Researcher: What surface does this 89-residue minibinder cover on its target, bacterial excinuclease ABC subunit A?

The target sequence, possibly a single domain, is: MILSYADKETERLSRGERVRRFLPFERVALRKLRQLELAASINDLRIPPGNRLEILQGDRFGQHSIRINDRFRICFRWTSAGPQDVEIVDYH

The starting binder is: SKTFRIKVLKSFFGEGDPDSTEYDNFLVTISDDGKSVSAESLTPGVSEEYVESLRQFIKIILRRGISLEIFSSLQDENGDVDLDKLLAQ

A model of the two together, with the target as the first chain:
Amino acid sequence: MILSYADKETERLSRGERVRRFLPFERVALRKLRQLELAASINDLRIPPGNRLEILQGDRFGQHSIRINDRFRICFRWTSAGPQDVEIVDYH
Amino acid sequence: SKTFRIKVLKSFFGEGDPDSTEYDNFLVTISDDGKSVSAESLTPGVSEEYVESLRQFIKIILRRGISLEIFSSLQDENGDVDLDKLLAQ
């Protein structure tokens, strides 16, 4: 289960609210957020391989990401209790 | 065992167009104890990697405790279970 969100818009989307800047990809984003809810280990998030699960560096050291599309990813910190600081991020 | 016809948006597992509204169809067979899953594509041209991804994803759903009764309850008028609706459980 998701333990925390790093921004309010991602949290609103996860609750089922329509968020204007996420509308073009909201179906995919909601699906990926649900996958984060279901994950029992980080390795669950390698499925499907299109998630492109990555370990992040620099300013996001200690985080992972999974892909929504060519521009947006979901970033999070993985813990044994589940993902924390979940955030949809523009990776243009 | 029980067999379900599962429909999956083409964008669900793939690198393809995220805006696609087209579905791929699969037959998924689940043992009565929920421990064994097999899958095959009904849609031509679907890769073995895609079928294996679906099979593994169904195992994750079942491990979360989503019962075969829920699969049955989500069958639409065509007998299809939408994977996104399973995921929303």

Modeller: It covers a helical face of the target bearing Arg27, Arg31, Arg34, Gln35 and Leu38, and an adjoining patch of Asp44, Ile47, Pro48 and Pro49. All structures and outcomes here are computational predictions, with no experimental measurement behind them. Each variant is built on and compared with the reference, the best design so far.

Researcher: What does E49N do in the binder's first helix?

Modeller: It ties with the starting design in silico, so it is not kept. Binder Glu49 rests against target Pro49, while asparagine finds no lasting partner. Binder Ser11 also loses a backbone hydrogen bond to target Arg31. Neither contact seems essential.

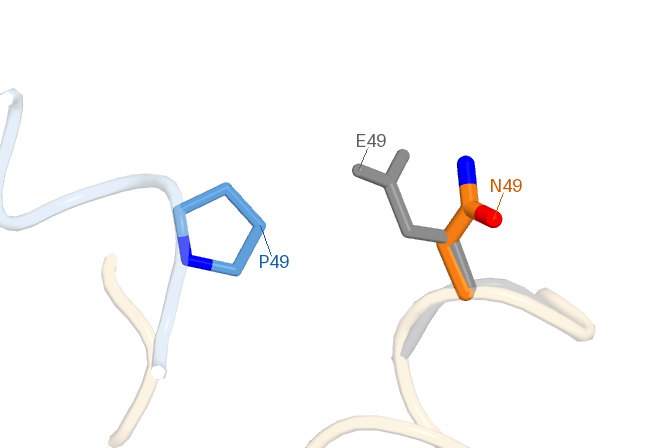
E49N beside target Pro49, with the old side chain gray, the new one orange and target residues blue. The close-ups each come from a single predicted structure, whose polar contacts are dashed; the text counts only contacts that most of the models share.

Researcher: And I60T, further along that helix?

Modeller: It underperforms in silico. Binder Ile60 lies against target Asp44, but the threonine variant cannot be placed reliably, so its contacts are unknown. A smaller, more polar side chain may suit this spot poorly.

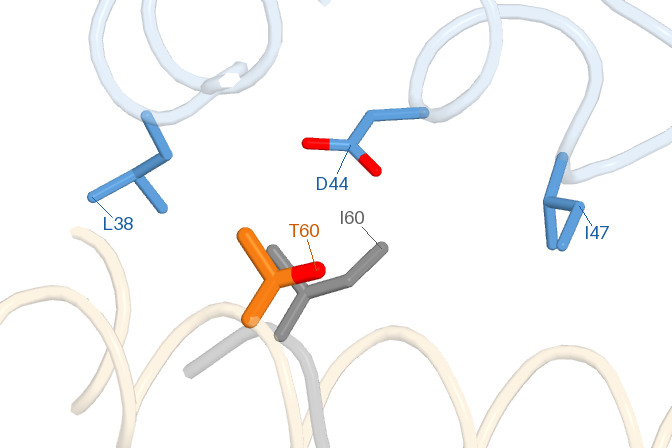
I60T with target Leu38, Asp44 and Ile47.

Researcher: What about Q89K, at the binder's end?

Modeller: The prediction is essentially unchanged, and the reference stays. Binder Gln89 only grazes target Arg34. Lysine gains a backbone hydrogen bond to it, with no evident benefit.

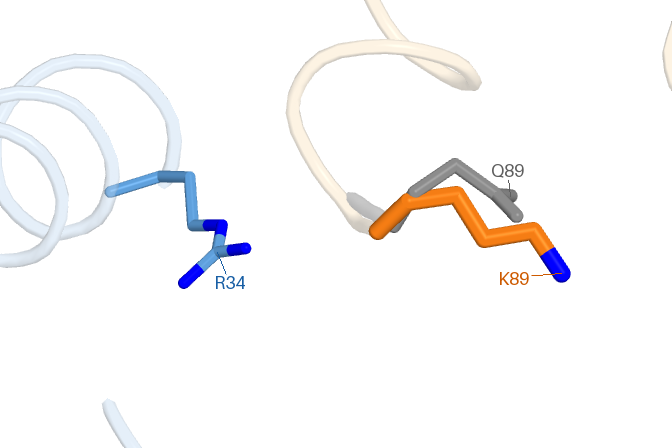
Q89K beside target Arg34.

Researcher: How does D19N/F57M fare, pairing a loop edit with one in the first helix?

Modeller: It outperforms the start in silico and becomes the reference. Binder residue 19 skims target Pro24 either way. Met57 keeps phenylalanine's contact with target Gln35 and adds target Ile47, perhaps because a flexible chain fits better than a ring. Binder Phe12 gains target Pro48, while binder Leu87 stops packing against target Arg34. Neither edit can be credited alone.

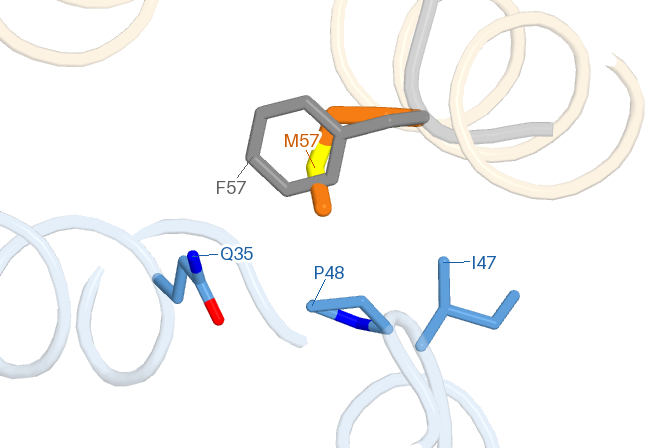
F57M with target Gln35, Ile47 and Pro48.

Researcher: What happens next door with Q56Y?

Modeller: This variant underperforms by a wide margin in silico. Tyrosine keeps binder Gln56's contact with target Ile47 and adds packing and a hydrogen bond to target Asp44. However, binder Phe12 loses target Pro48, binder Met57 loses target Ile47, and the hydrogen bond to target Leu38's backbone passes from binder Arg64 to Arg63. The bulky ring may unsettle the surrounding fit.

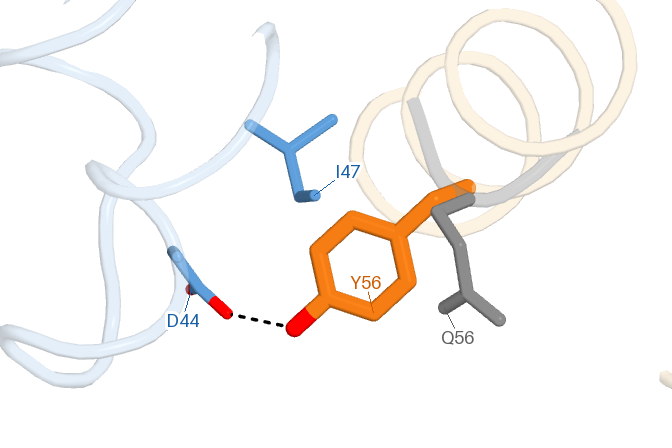
Q56Y with target Asp44 and Ile47.

Researcher: And I60V/D84N, in the first and third helices?

Modeller: In silico, the pair underperforms heavily. In the reference, binder Ile60 meets target Asp44 and binder Asp84 just brushes target Arg31. The variant has no dependable docked arrangement, and this result alone cannot divide the blame.

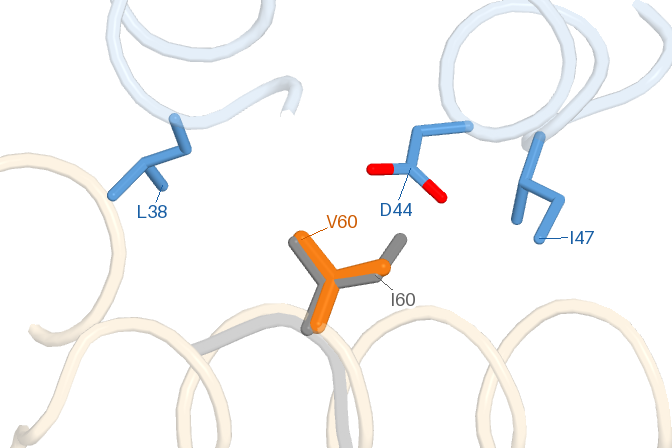
I60V with target Leu38, Asp44 and Ile47.

Researcher: What does D84V do?

Modeller: It greatly underperforms in silico. Valine, like aspartate, makes only marginal contact with target Arg31, and binder Phe12 loses target Pro48. Binder Asp84 forms a salt bridge with that arginine in the starting design, so its charge may help even without close contact.

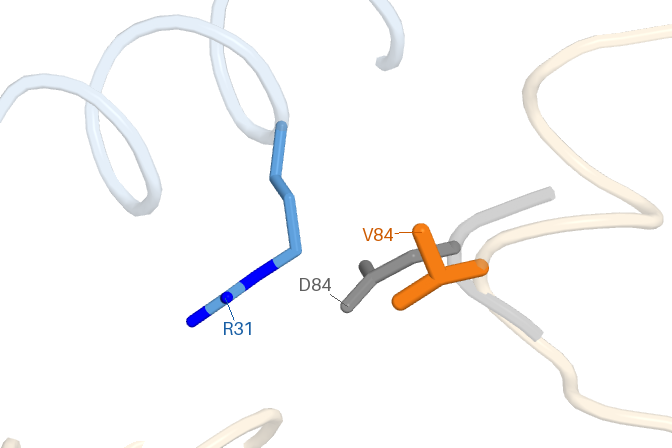
D84V beside target Arg31.

Researcher: And D84N by itself?

Modeller: It too underperforms sharply in silico, although the faint contact with target Arg31 persists. Asparagine keeps roughly aspartate's shape but is neutral, which points to a need for negative charge near the target's arginines. This edit could account for the I60V/D84N result.

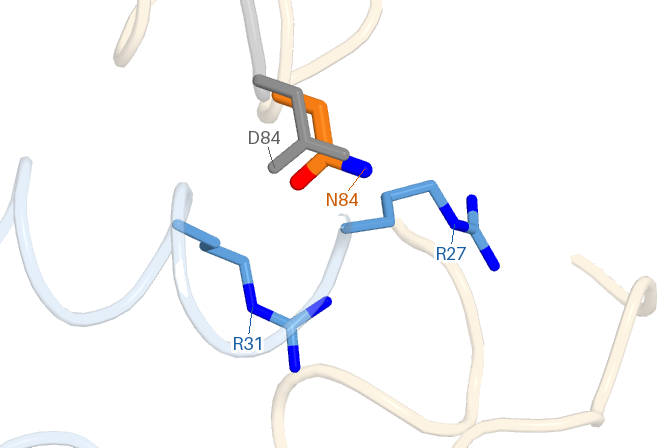
D84N with target Arg27 and Arg31.

Researcher: How about R64L, late in the first helix?

Modeller: Leucine underperforms by a long way in silico. Binder Arg64 both leans on target Leu38 and hydrogen-bonds to its backbone. Leucine keeps only the packing, and a backbone hydrogen bond gained between binder Leu87 and target Arg34 does not compensate. The missing bond or the missing charge could be responsible.

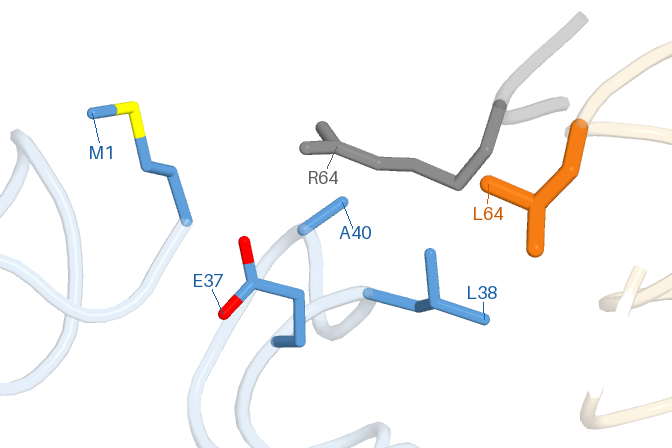
R64L with target Met1, Glu37, Leu38 and Ala40.

Researcher: What comes of the loop edit F12Q?

Modeller: It underperforms the reference in silico. Binder Phe12 spans target Arg31 and Pro48, whereas glutamine reaches only the arginine. An aromatic ring probably offers proline a better nonpolar surface than an amide does.

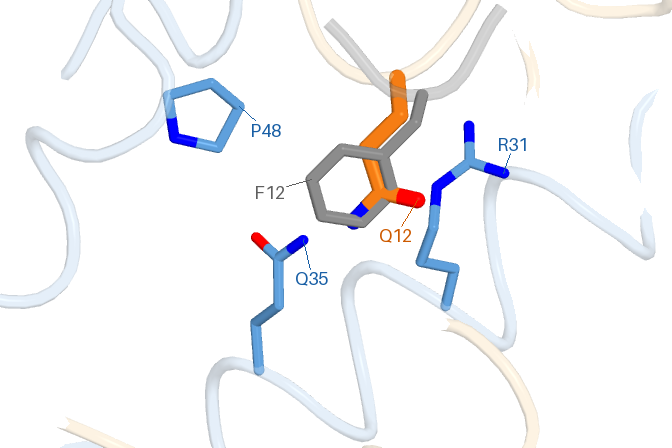
F12Q with target Arg31, Gln35 and Pro48.

Researcher: And S11D, just before it?

Modeller: That variant strongly outperforms in silico and is the new reference. Binder Ser11 hardly reaches target Arg31, but aspartate forms salt bridges with both target Arg27 and Arg31, a charge match that likely explains the gain. Binder Pro18 and Ser20 add backbone hydrogen bonds to target Arg27, and binder Leu87 regains target Arg34, though binder Phe12 loses target Pro48.

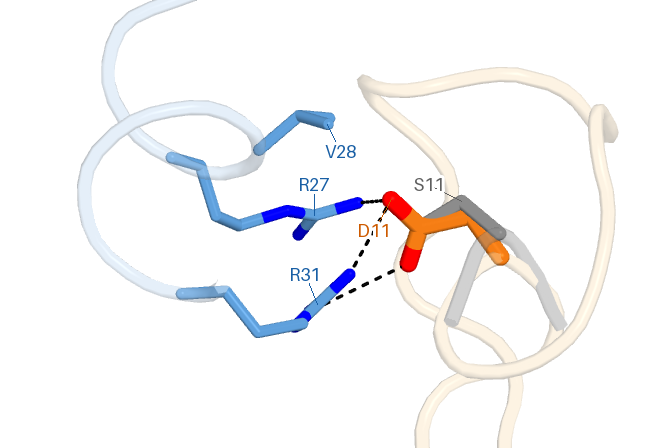
S11D with target Arg27, Val28 and Arg31.

Researcher: How does R64K compare?

Modeller: It draws level in silico, so arginine stays. Binder Lys64 still lies against target Leu38 but lacks the backbone hydrogen bond. Leucine lacks it too, so leucine's penalty more plausibly comes from removing a long, positively charged side chain.

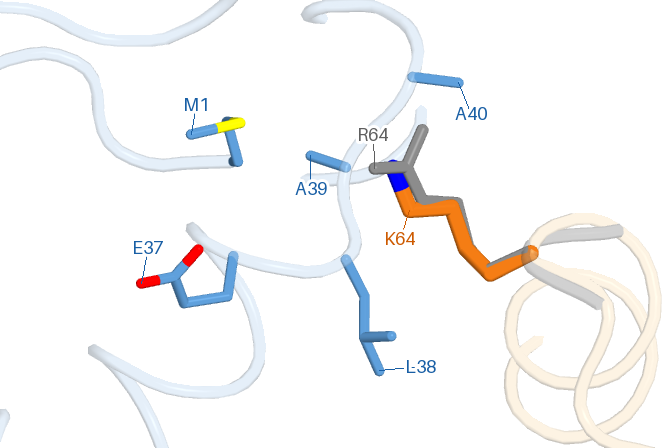
R64K with target Met1, Glu37, Leu38, Ala39 and Ala40.

Researcher: And the same swap next door, R63K?

Modeller: It matches the reference in silico and is not adopted. Either residue at binder position 63 forms a salt bridge with target Asp44, so either positive group appears to serve.

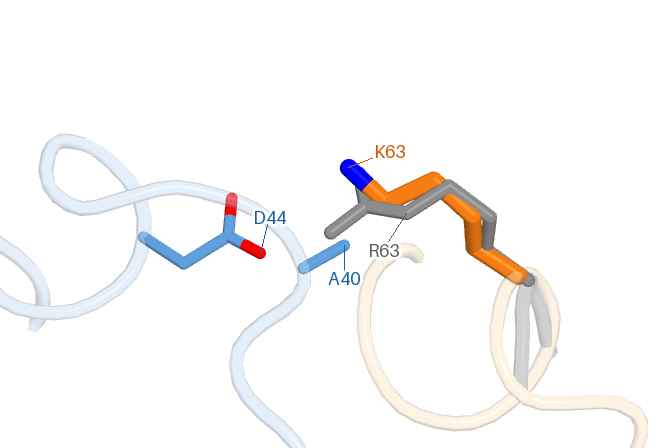
R63K with target Ala40 and Asp44.

Researcher: What about M57Y?

Modeller: Tyrosine underperforms methionine in silico. It keeps the packing against target Gln35 and adds a hydrogen bond there, but gives up target Ile47. Binder Leu87 loses target Gln35, while binder Asp11 gains a backbone hydrogen bond to target Arg31. Both aromatic residues at position 57 miss target Ile47, suggesting that flexibility helps.

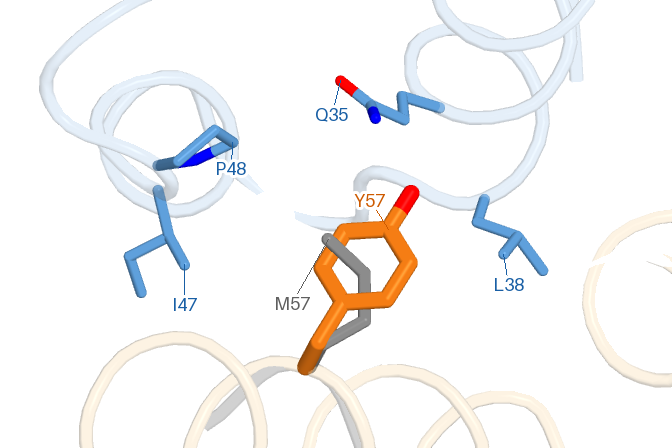
M57Y with target Gln35, Leu38, Ile47 and Pro48.

Researcher: What does Y50N do, earlier in that helix?

Modeller: It outperforms in silico and is carried forward. Neither residue at binder position 50 holds a steady contact with the target, so direct contacts do not explain this. Binder Asp11 gains target Val28, and binder Phe12 and Ser53 replace Phe13 against target Pro48, while binder Leu87 loses target Arg34. Removing the ring may let the binder settle differently.

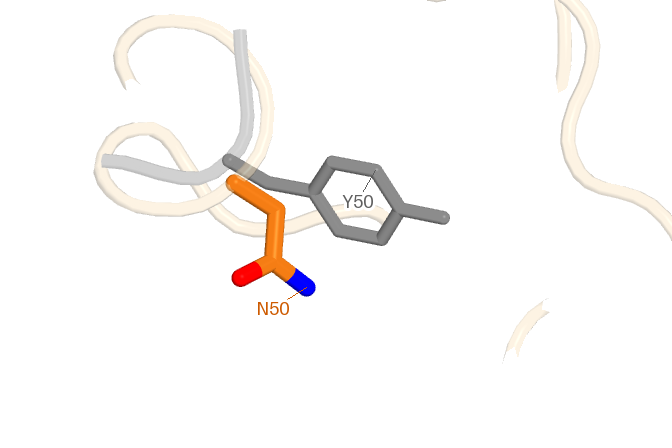
Y50N, with no target residue close enough to be drawn.

Researcher: How does I60V fare alone?

Modeller: It comes out about even in silico, leaving isoleucine in place. Binder Ile60 now touches target Asp44 and Ile47, and valine keeps only Asp44. Valine resembles threonine in size, so polarity may be threonine's problem, although the references differ.

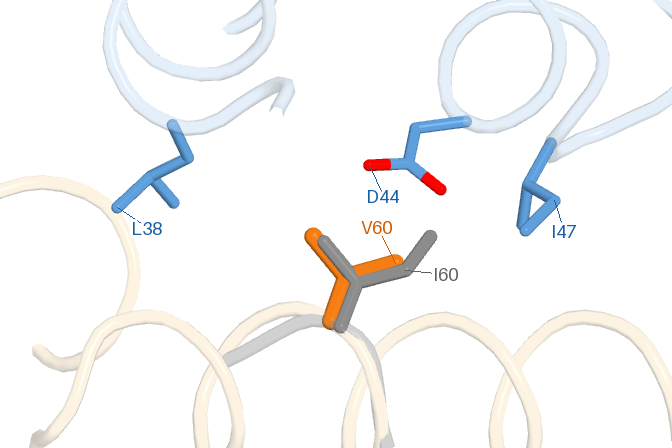
I60V with target Leu38, Asp44 and Ile47.

Researcher: And I60L/D84R?

Modeller: Together they underperform severely in silico. Binder Leu60 keeps target Asp44 but loses target Ile47. Binder Asp84 has a salt bridge with target Arg31 in this reference, whereas Arg84 presses against target Arg27, bringing like charges together. Binder Asp11 gains a backbone hydrogen bond to target Arg31. Charge reversal is the likelier cause given the other edits at 84, but it is not isolated.

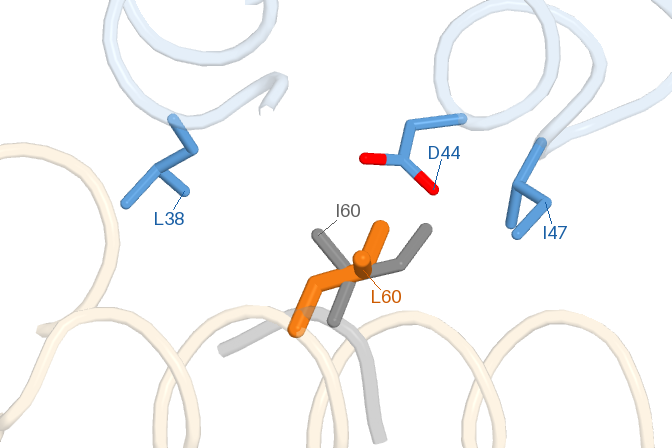
I60L with target Leu38, Asp44 and Ile47.

Researcher: What about T21W, in a loop?

Modeller: There is no real change in silico, and threonine stays. Both side chains at binder position 21 merely skirt target Arg27, so the extra bulk adds no substantial contact.

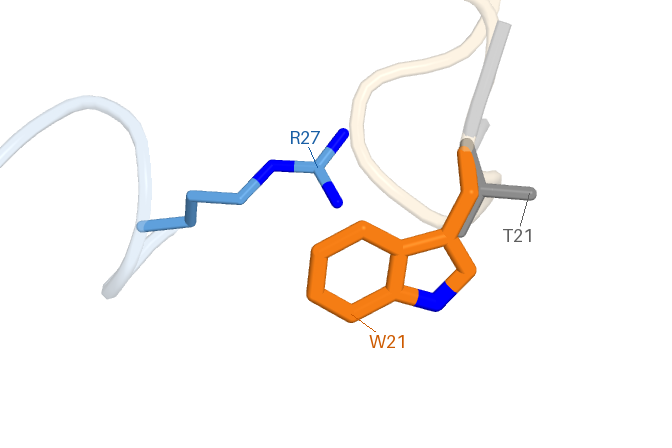
T21W beside target Arg27.

Researcher: And S20N/R64K, in that loop and the first helix?

Modeller: It performs on a par with the reference in silico and is not kept. Binder Asn20 loses serine's backbone hydrogen bond to target Arg27. Binder Lys64 stays against target Leu38 but bonds to target Glu37's backbone instead. Binder Glu15 gains a backbone hydrogen bond to target Lys32, plus packing and a salt bridge with target Arg67. These gains may offset the losses, which include binder Asp11 on target Val28, binder Glu49 on target Pro49, and binder Asp84's salt bridge.

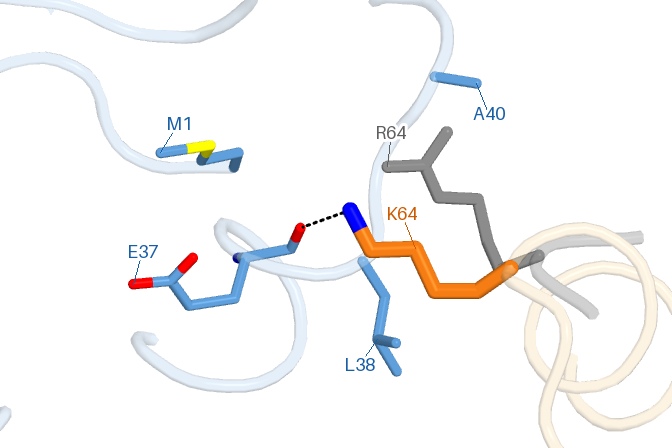
R64K with target Met1, Glu37, Leu38 and Ala40.

Researcher: Which design is best overall?

Modeller: The one carrying S11D/D19N/Y50N/F57M, which far outperforms the start in silico and has a confidently predicted interface.

Its sequence is: SKTFRIKVLKDFFGEGDPNSTEYDNFLVTISDDGKSVSAESLTPGVSEENVESLRQMIKIILRRGISLEIFSSLQDENGDVDLDKLLAQ

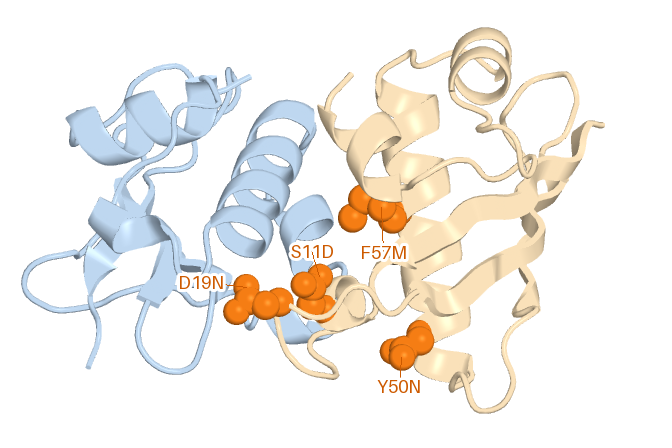
The final complex, with the target pale blue, the binder pale orange and side chains that differ from the start as orange spheres.

Researcher: What does this target want from a binder?

Modeller: The predictions favor aspartate at binder positions 11 and 84, facing the target's Arg27 and Arg31 patch. They favor nonpolar packing alongside it: phenylalanine at 12 across target Arg31 and Pro48, flexible methionine at 57 against target Gln35 and Ile47, and isoleucine or valine at 60. Arginine or lysine suits both 63, opposite target Asp44, and 64, beside target Leu38. Away from direct contact, asparagine is preferred to tyrosine at 50.

They argue against removing the binder's negative charge at 84, putting glutamine at 12 or threonine at 60, and using leucine at 64. Tyrosine is also disfavored at 56 and 57, where a new hydrogen bond comes with lost packing.